Side-chain replacements in a minibinder for Numb-related protein 1

The target was the PID domain of Numb-related protein 1 from Caenorhabditis elegans.

Target sequence: RTGTCCFNVKYLGSVEVYESRGMQVCEGALKSLKASRRKPVKAVLYVSGDGLRVVDQGNSRGLLVDQTIEKVSFCAPDRQTDKGFAYICRDGASRRWMCHGFLATKETGERLSHAVGCAFSICLEKKKRRDEETAQVNVQSAQESTSSTPPKDI

Starting binder sequence: SRLERIAERYVDRMERILETEPDPDERLRRVLRRMVREVGLRRTIRALLERWKKNPEVSSLFYLLFQIQ

The two are predicted to dock like this:
């Protein structure tokens, strides 16, 4: 069964980075975000194979981030604290690497990182299943093109 | 033992790829393609996820794995 995990977090925002991966890159981004004058946003981070979604817990309940798993190039918990977590993604619109930072409020950053790893594996397995189903449909379509009767399945 | 021989073959193949391919991301993609060929995608994913708990840098290998699928 597809599972969605949710985590209460303070969303620190995002900042441009210049590498697609690295613990040092994430640590620098988290330091920059913590030093910024932007106020952390109380939010819920939903983690599933369909994506990472950050929803504001304030009055707006707005969707702050809708992150495709395939665009996440790196993620890691903060080595300095047990609450910090960050990920790096490729922002296609701006063609930049962006790092998003979080402080987990109830769980550890390591548990959040592990949930993200599970979401990655689910996403990859779903992609493989879809590719296998597409190949099977193409074989059925080729067989149908030589037959006057369509198959019973969809 | 058989497991030791399998491990030695993987190490030797990785070493040769790292020596001949100048782009570090392409080196890792070629290693990942070989792993998927040798043990299948599911087992490759399982191995990477198991190592994730101890080494978050493994997350970059998932990104490359998406690219080769």
């Amino acid at each position: 069964r597809t599972g969605t995990c949710c985590f209460n977090v303070k969303y620190l925002g995002s900042v441009e980075v210049y590498e697609s991966r690295g613990m040092q890159v994430c640590e620098g981004a988290l330091k920059s975000l913590k030093a910024s004058r932007r106020k952390p946003v109380k939010a819920v981070l939903y983690v599933s194979g369909d994506g990472l979604r950050v929803v504001d817990q304030g009055n707006s309940r707005g969707l702050l981030v809708d992150q495709t798993i395939e665009k996440v190039s790196f993620c890691a918990p903060d080595r300095q604290t047990d609450k910090g977590f960050a990920y790096i993604c490729r922002d296609g619109a701006s063609r930049r690497w962006m790092c998003h930072g979080f402080l987990a409020t109830k769980e550890t950053g390591e548990r959040l990182s592990h949930a993200v790893g599970c979401a990655f594996s689910i996403c990859l397995e779903k992609k493989k299943r879809r590719d296998e189903e597409t190949a099977q449909v193409n074989v059925q379509s080729a067989q149908e093109s030589t037959s006057s009767t369509p198959p019973k399945d969809i | 033992s058989r497991l030791e021989r399998i491990a030695e073959r993987y190490v030797d193949r990785m070493e040769r790829i790292l020596e001949t391919e100048p782009d570090p991301d392409e080196r890792l993609r070629r290693v990942l393609r070989r792993m998927v060929r040798e043990v299948g995608l599911r087992r490759t994913i399982r191995a990477l996820l198991e190592r994730w708990k101890k080494n978050p840098e493994v997350s970059s290998l998932f990104y490359l794995l998406f690219q080769i699928q």

All structures and binding outcomes described here were computed predictions, with no experimental support.

The first trial changed binder arginine 13 to glutamate, and the target was predicted to find this variant a slightly tighter partner. Neither side chain, in helix 1, kept a steady contact with the target. Elsewhere, binder Glu57 gained a hydrogen bond to the backbone of target Met23, and binder Ser59 shifted its packing from target Phe74 to Cys75. Any benefit of the charge reversal was presumably indirect. The variant became the parent, the design on which further replacements were made.

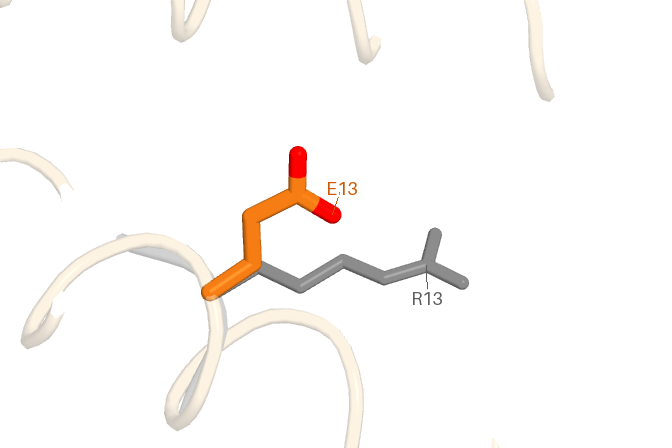
Arginine 13 to glutamate, with the old side chain gray and the new one orange; target residues, blue in close-ups, were too distant to draw. In every panel, a dashed line is a polar contact in that particular model; only those that persist from model to model count as bonds in the text.

When phenylalanine 66 was changed to serine in the second trial, predicted recognition of the target deteriorated. From helix 4, the ring had rested against target Ile69, Glu70, Cys123 and Leu124, whereas serine only grazed Leu124. Binder Phe62 also lost contact with target Leu124, and binder Tyr63 with target Glu70. A small polar side chain probably left this largely nonpolar patch poorly covered. The parent was kept.

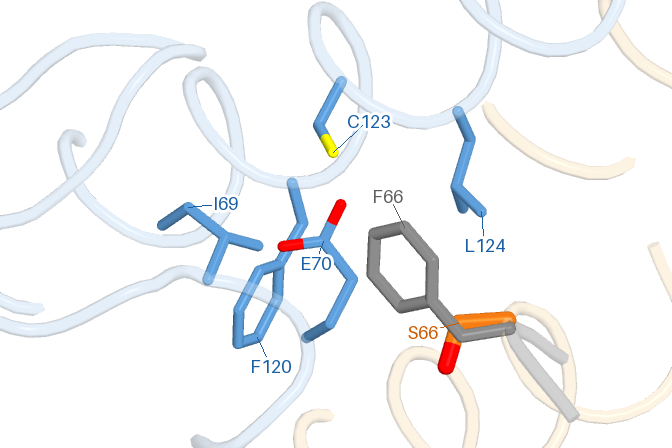
Phenylalanine 66 to serine, with target Ile69, Glu70, Phe120, Cys123 and Leu124.

In the third trial, the binder bearing leucine 49 to phenylalanine was predicted to stick to the target far worse than the parent. Leu49, in helix 3, had lain against target Gly117, but the variant could not be placed reliably on the target. Glycine lets a neighboring helix approach closely, so a rigid aromatic ring may have been too bulky for the space. Leucine was retained.

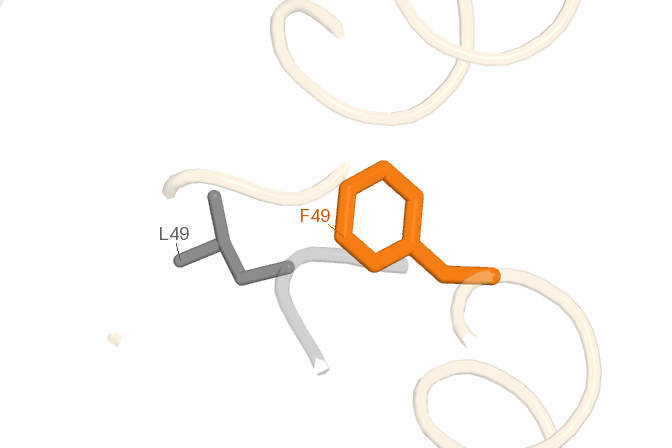
Leucine 49 to phenylalanine, with the parent overlaid on the variant's pose and no target residue near enough to draw.

The fourth trial combined tryptophan 52 to threonine, serine 60 to glutamine, tyrosine 63 to threonine and phenylalanine 66 to arginine, a set predicted to weaken binding greatly. In the parent, Trp52 of helix 3 had contacted target Cys75, Gly117 and Phe120 and hydrogen-bonded to Ser113. On helix 4, Ser60 had met target Arg21, and Tyr63 had covered target Glu70 through Ser73 and Trp97. No dependable complex emerged, and the set was dropped. Removing so much aromatic surface was a likely cause, although no single replacement could be blamed.

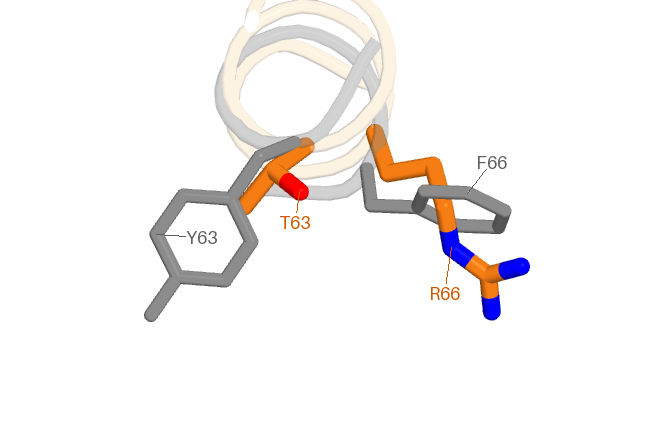
Tyrosine 63 to threonine and phenylalanine 66 to arginine, with the parent overlaid on the variant's pose and no target residue in drawing range.

For the fifth trial's variant, with leucine 28 to tryptophan and leucine 65 to serine, the modelled interface bound far worse. Leu28 of helix 2 had only brushed target Arg21, and tryptophan found no lasting contact. Leu65 of helix 4 had leaned on target Leu124, which serine scarcely reached and binder Phe62 also lost. Binder Leu41 gained contacts with target Leu124 and Glu125. Poorer packing by helix 4 was a plausible explanation, but the bulky tryptophan might also have disturbed the binder's fold. Neither replacement was kept.

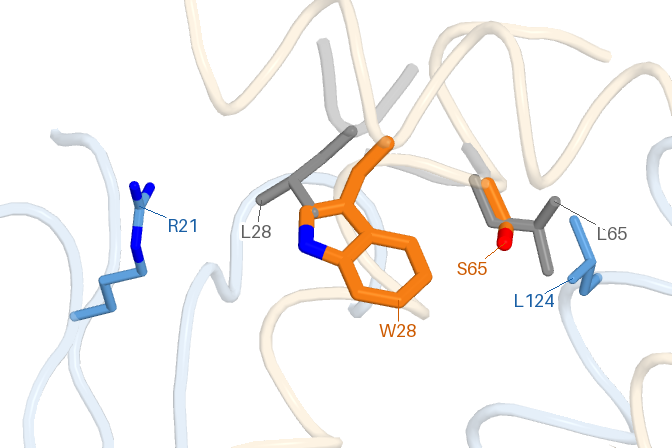
Leucine 65 to serine and leucine 28 to tryptophan, with target Arg21 and Leu124.

The sixth trial introduced glutamate 4 to aspartate, isoleucine 17 to valine, lysine 53 to methionine and phenylalanine 66 to isoleucine, and the target was predicted to find this binder a far tighter partner. Positions 4 and 17, in helix 1, had no steady target contact before or after. Lys53 of helix 3 had none either, but methionine reached target His114. Ile66 kept target Glu70 and Leu124 and exchanged Ile69 and Cys123 for Phe120; unlike serine, it preserved a substantial hydrophobic surface. Binder Leu18 also gained target Arg21, and binder Trp52 gained target Val116. The credit could not be divided, and all four replacements entered the new parent.

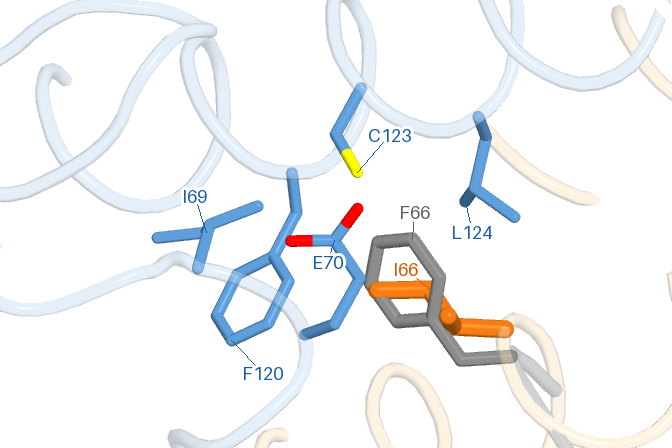
Phenylalanine 66 to isoleucine, with target Ile69, Glu70, Phe120, Cys123 and Leu124.

With tryptophan 52 to methionine and lysine 54 to arginine in the seventh trial, predicted recognition improved. Trp52 had touched target Cys75, Val116, Gly117 and Phe120, of which methionine retained only Gly117. Position 54, also in helix 3, had no steady target contact with either side chain. The contacts therefore did not explain the gain, though a flexible methionine may have fitted more easily than a rigid indole. Both replacements were carried forward.

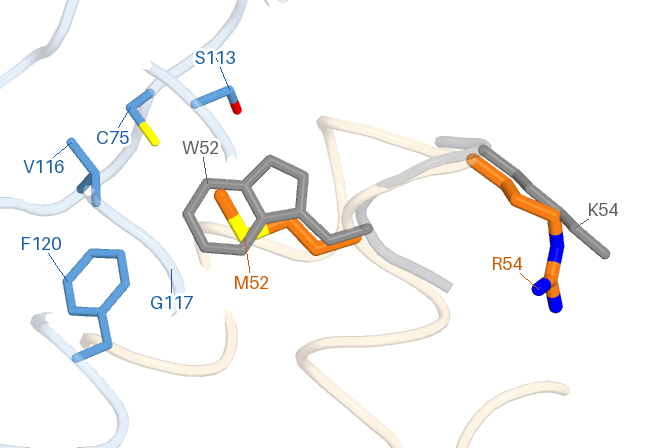
Tryptophan 52 to methionine and lysine 54 to arginine, with target Cys75, Ser113, Val116, Gly117 and Phe120.

In the eighth trial, the binder bearing glutamine 69 to tyrosine was expected to stick about as well as the parent. Gln69, in the terminal loop, had contacted target Leu124 and Lys127 and made a backbone hydrogen bond to the latter. Tyrosine lay against target Lys127 and Lys128 without that bond. Aromatic rings can pack along lysine's hydrocarbon stem, so one modest interaction may have replaced another. Glutamine stayed.

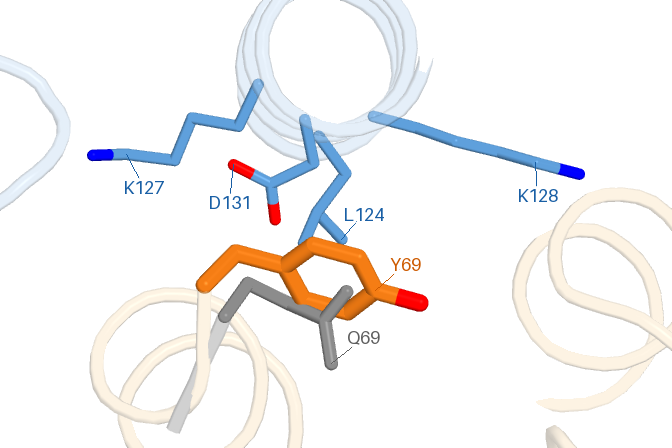
Glutamine 69 to tyrosine, with target Leu124, Lys127, Lys128 and Asp131.

In the ninth trial, tyrosine 63 to serine was predicted to weaken binding severely. The tyrosine had spanned target Glu70, Lys71, Val72, Ser73 and Trp97, and without it the binder had no trustworthy placement. Serine kept a hydroxyl but lacked the ring's reach and breadth. Because this replacement was made alone, it pointed to Tyr63 as an anchor, and the parent was kept.

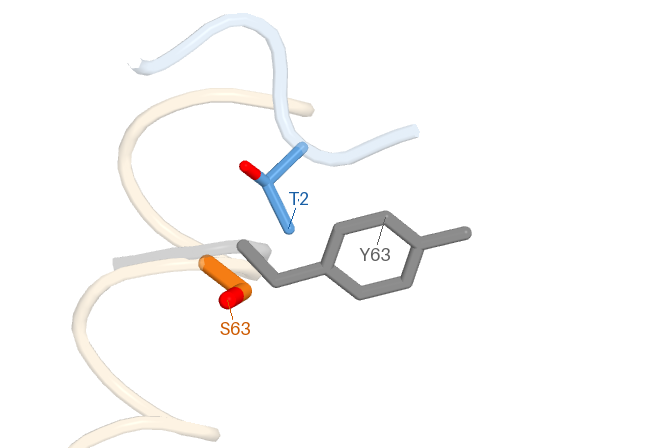
Tyrosine 63 to serine, with the parent overlaid on the variant's pose and target Thr2 drawn.

The tenth trial combined arginine 2 to proline, aspartate 25 to glutamate, methionine 53 to lysine and serine 60 to tyrosine, and the modelled interface bound much as before. Position 2 of helix 1 made no steady target contact in either form. Lengthening Asp25 in helix 2 removed its salt bridge to target Arg21, and Lys53 only skimmed target His114. Tyr60 still touched target Arg21 but lacked serine's hydrogen bond. That arginine gained a salt bridge to binder Glu57 and a backbone hydrogen bond from binder Leu18, which may have offset the losses. The set was not adopted.

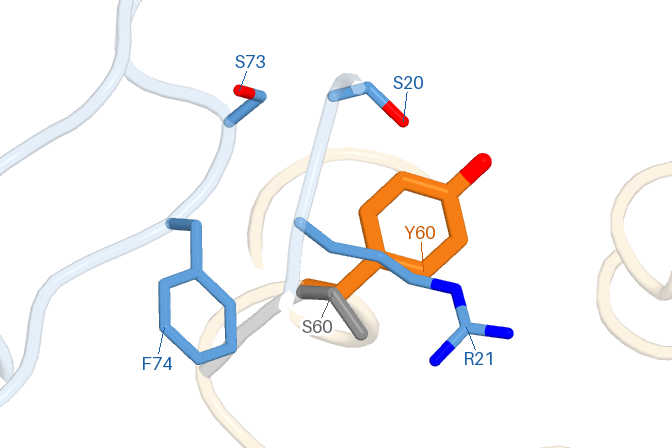
Serine 60 to tyrosine, with target Ser20, Arg21, Ser73 and Phe74.

The eleventh trial changed glutamate 57 to methionine, serine 59 to methionine, phenylalanine 62 to histidine and tyrosine 63 to tryptophan, and the target was predicted to find the result a far looser partner. In helix 4 of the parent, Glu57 and Ser59 had hydrogen-bonded to the target backbone at Met23 and Cys75, respectively, while Phe62 sat against target Phe120 and Leu124. The variant's position on the target was uncertain. Methionines would be poor substitutes in those bonds, histidine is more polar than phenylalanine, and tryptophan is larger than tyrosine, so any of them could have contributed. All were discarded.

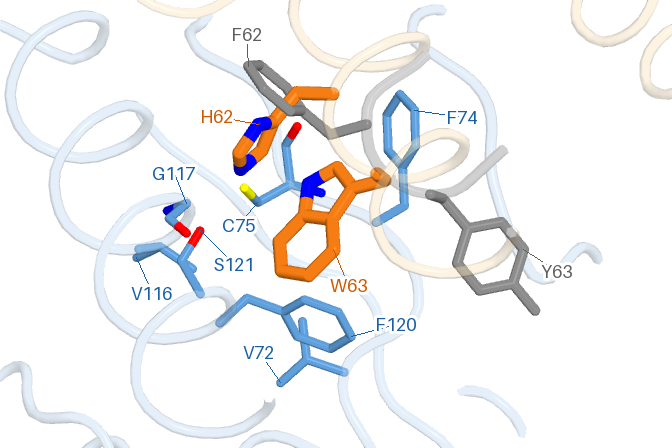
Tyrosine 63 to tryptophan and phenylalanine 62 to histidine, with the parent overlaid on the variant's pose near target Val72, Phe74, Cys75 and Phe120.

When methionine 53 to lysine was made alone in the twelfth trial, predicted recognition continued essentially unaltered. Methionine's packing against target His114 dwindled to a glancing touch. That contact thus appeared dispensable in this parent, which cast doubt on Met53 as the main source of the sixth trial's gain. Methionine remained in place.

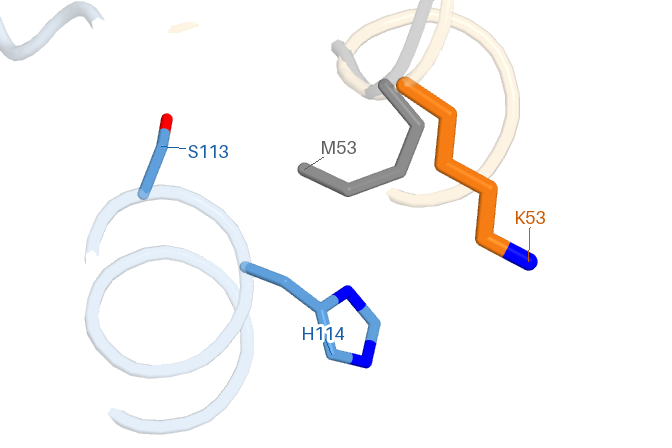
Methionine 53 to lysine, with target Ser113 and His114.

In the thirteenth trial, the binder bearing proline 56 to leucine, serine 59 to phenylalanine, phenylalanine 62 to isoleucine and isoleucine 66 to tyrosine was predicted to stick far worse than the parent. All lay in helix 4. Leu56 kept target Met23 and Pro77 but lost Ala76, and Ile62 kept target Phe120 but lost Leu124. Phe59 spread over target Val72 through Cys75, Val116 and Phe120, giving up serine's hydrogen bond to the Cys75 backbone. Tyr66 added target Phe120 and Cys123. Wider contact did not help, perhaps because a ring covered a backbone group left without its bonding partner, although the replacements were not separated. The parent stood.

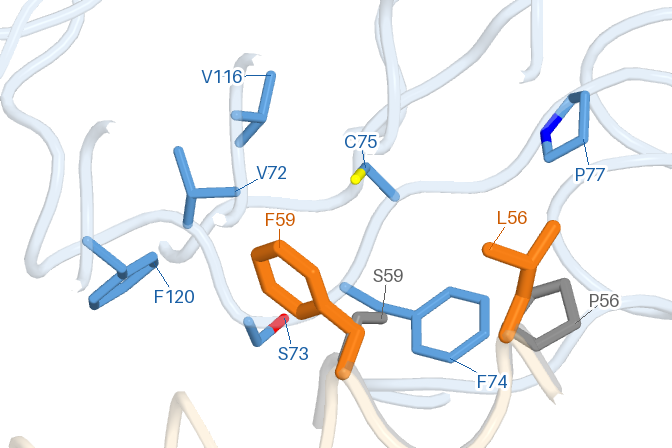
Serine 59 to phenylalanine and proline 56 to leucine, with target Val72 through Cys75, Pro77, Val116 and Phe120.

In the fourteenth trial, leucine 65 to phenylalanine was predicted to leave binding about the same. Both side chains rested on target Leu124, suggesting that either hydrophobic group could cover it. Elsewhere, binder Ile66 gained target Cys123, while binder Ser60 lost its hydrogen bond to target Arg21. Leucine was retained.

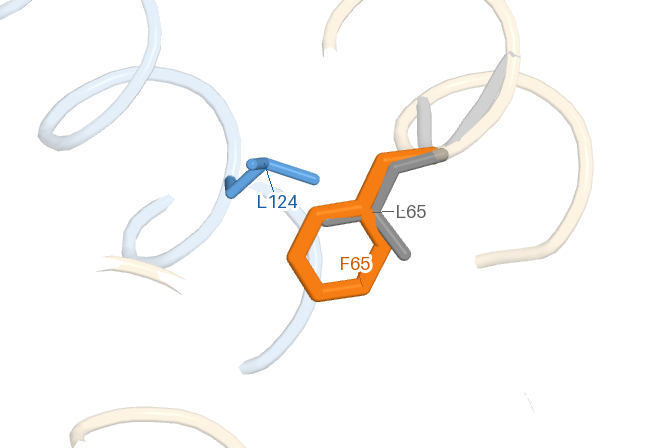
Leucine 65 to phenylalanine, with target Leu124.

For the fifteenth trial's variant, with isoleucine 45 to tyrosine and serine 60 to isoleucine, computed binding was far worse. Ile45 of helix 3 had fitted against target Ser121 and Leu124, and Ser60 had hydrogen-bonded to target Arg21. No reliable binding arrangement was found, and the pair was dropped. Loss of that bond had been tolerated in other variants, so crowding by Tyr45 or by the branched Ile60 seemed a likelier cause.

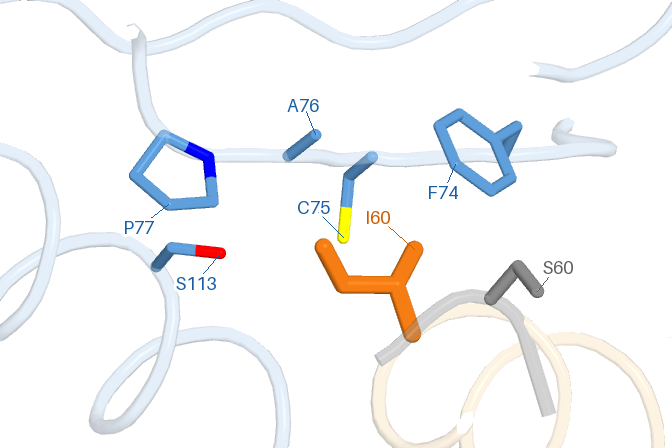
Serine 60 to isoleucine, with the parent overlaid on the variant's pose near target Phe74 through Pro77 and Ser113.

The sixteenth trial introduced arginine 29 to lysine, leucine 49 to glutamate, methionine 52 to glutamine and methionine 53 to valine, and the target was predicted to find this binder a roughly unchanged partner. Position 29 of helix 2 had no steady target contact either way, and Val53 hardly reached target His114. Positions 49 and 52 both gave up target Gly117. Instead, Glu49 touched target Cys118 and hydrogen-bonded to Ser121, while Gln52 bonded to the backbone and side chain of target Ser113. Flexible polar residues apparently made up for lost packing by engaging these serines. The parent was kept.

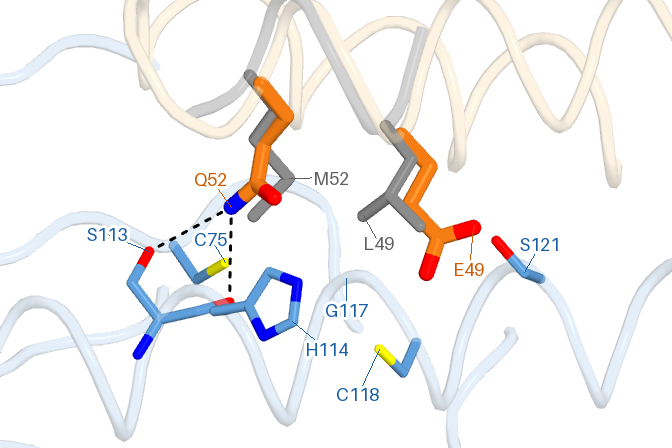
Methionine 52 to glutamine and leucine 49 to glutamate, with target Cys75, Ser113, His114, Gly117, Cys118 and Ser121.

When leucine 64 was changed to glutamate in the seventeenth trial, predicted recognition deteriorated sharply. Leu64 had made only marginal contact with target Arg21, yet the variant could not be positioned with any certainty. Target contacts did not explain this. The leucine may have braced helix 4 against the rest of the binder, a role ill suited to a charged group. The replacement was rejected.

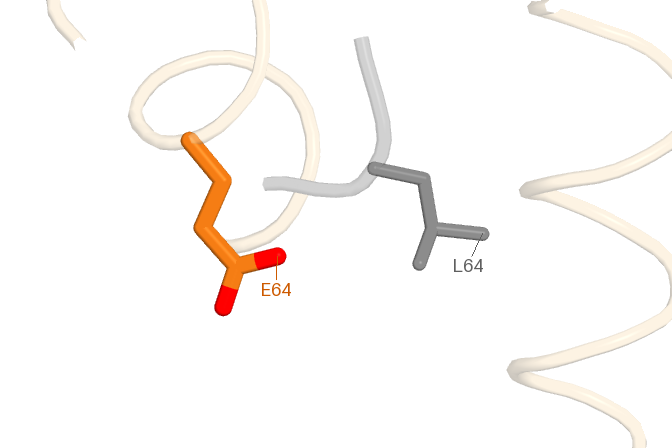
Leucine 64 to glutamate, with the parent overlaid on the variant's pose and no target residue close enough to show.

The best design overall was the one from the seventh trial, which had a confidently modelled interface and was predicted to bind far better than the starting binder. It differed from the start by carrying Asp4, Glu13, Val17, Met52, Met53, Arg54 and Ile66.

Final binder sequence: SRLDRIAERYVDEMERVLETEPDPDERLRRVLRRMVREVGLRRTIRALLERMMRNPEVSSLFYLLIQIQ

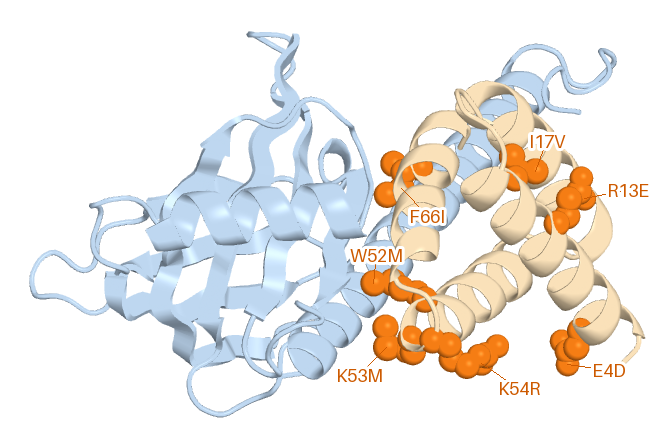
The whole final complex, with the target pale blue, the binder pale orange and side chains that differ from the start as orange spheres.

The predictions favored an interface carried by binder helices 3 and 4. On helix 4, they favored tyrosine at position 63 against target Glu70 through Ser73 and Trp97, with hydrophobic side chains at binder positions 62, 65 and 66 around target Phe120 and Leu124. Binder Ile45 and Pro56 supplied further packing, and Glu57 and Ser59 bonded to the target backbone, although these residues, like Phe62, were changed only in combinations. On helix 3, positions 49 and 52 suited flexible, nonaromatic side chains, either nonpolar against target Gly117 or polar toward the nearby serines. Binder positions 53 and 69 and the polar contacts to target Arg21 allowed some variation.

The predictions argued against serine at binder position 63 or 66, phenylalanine at 49, and glutamate at 64 despite that position's slight contact with the target. They also gave no reason to add bulk simply to touch more of the target.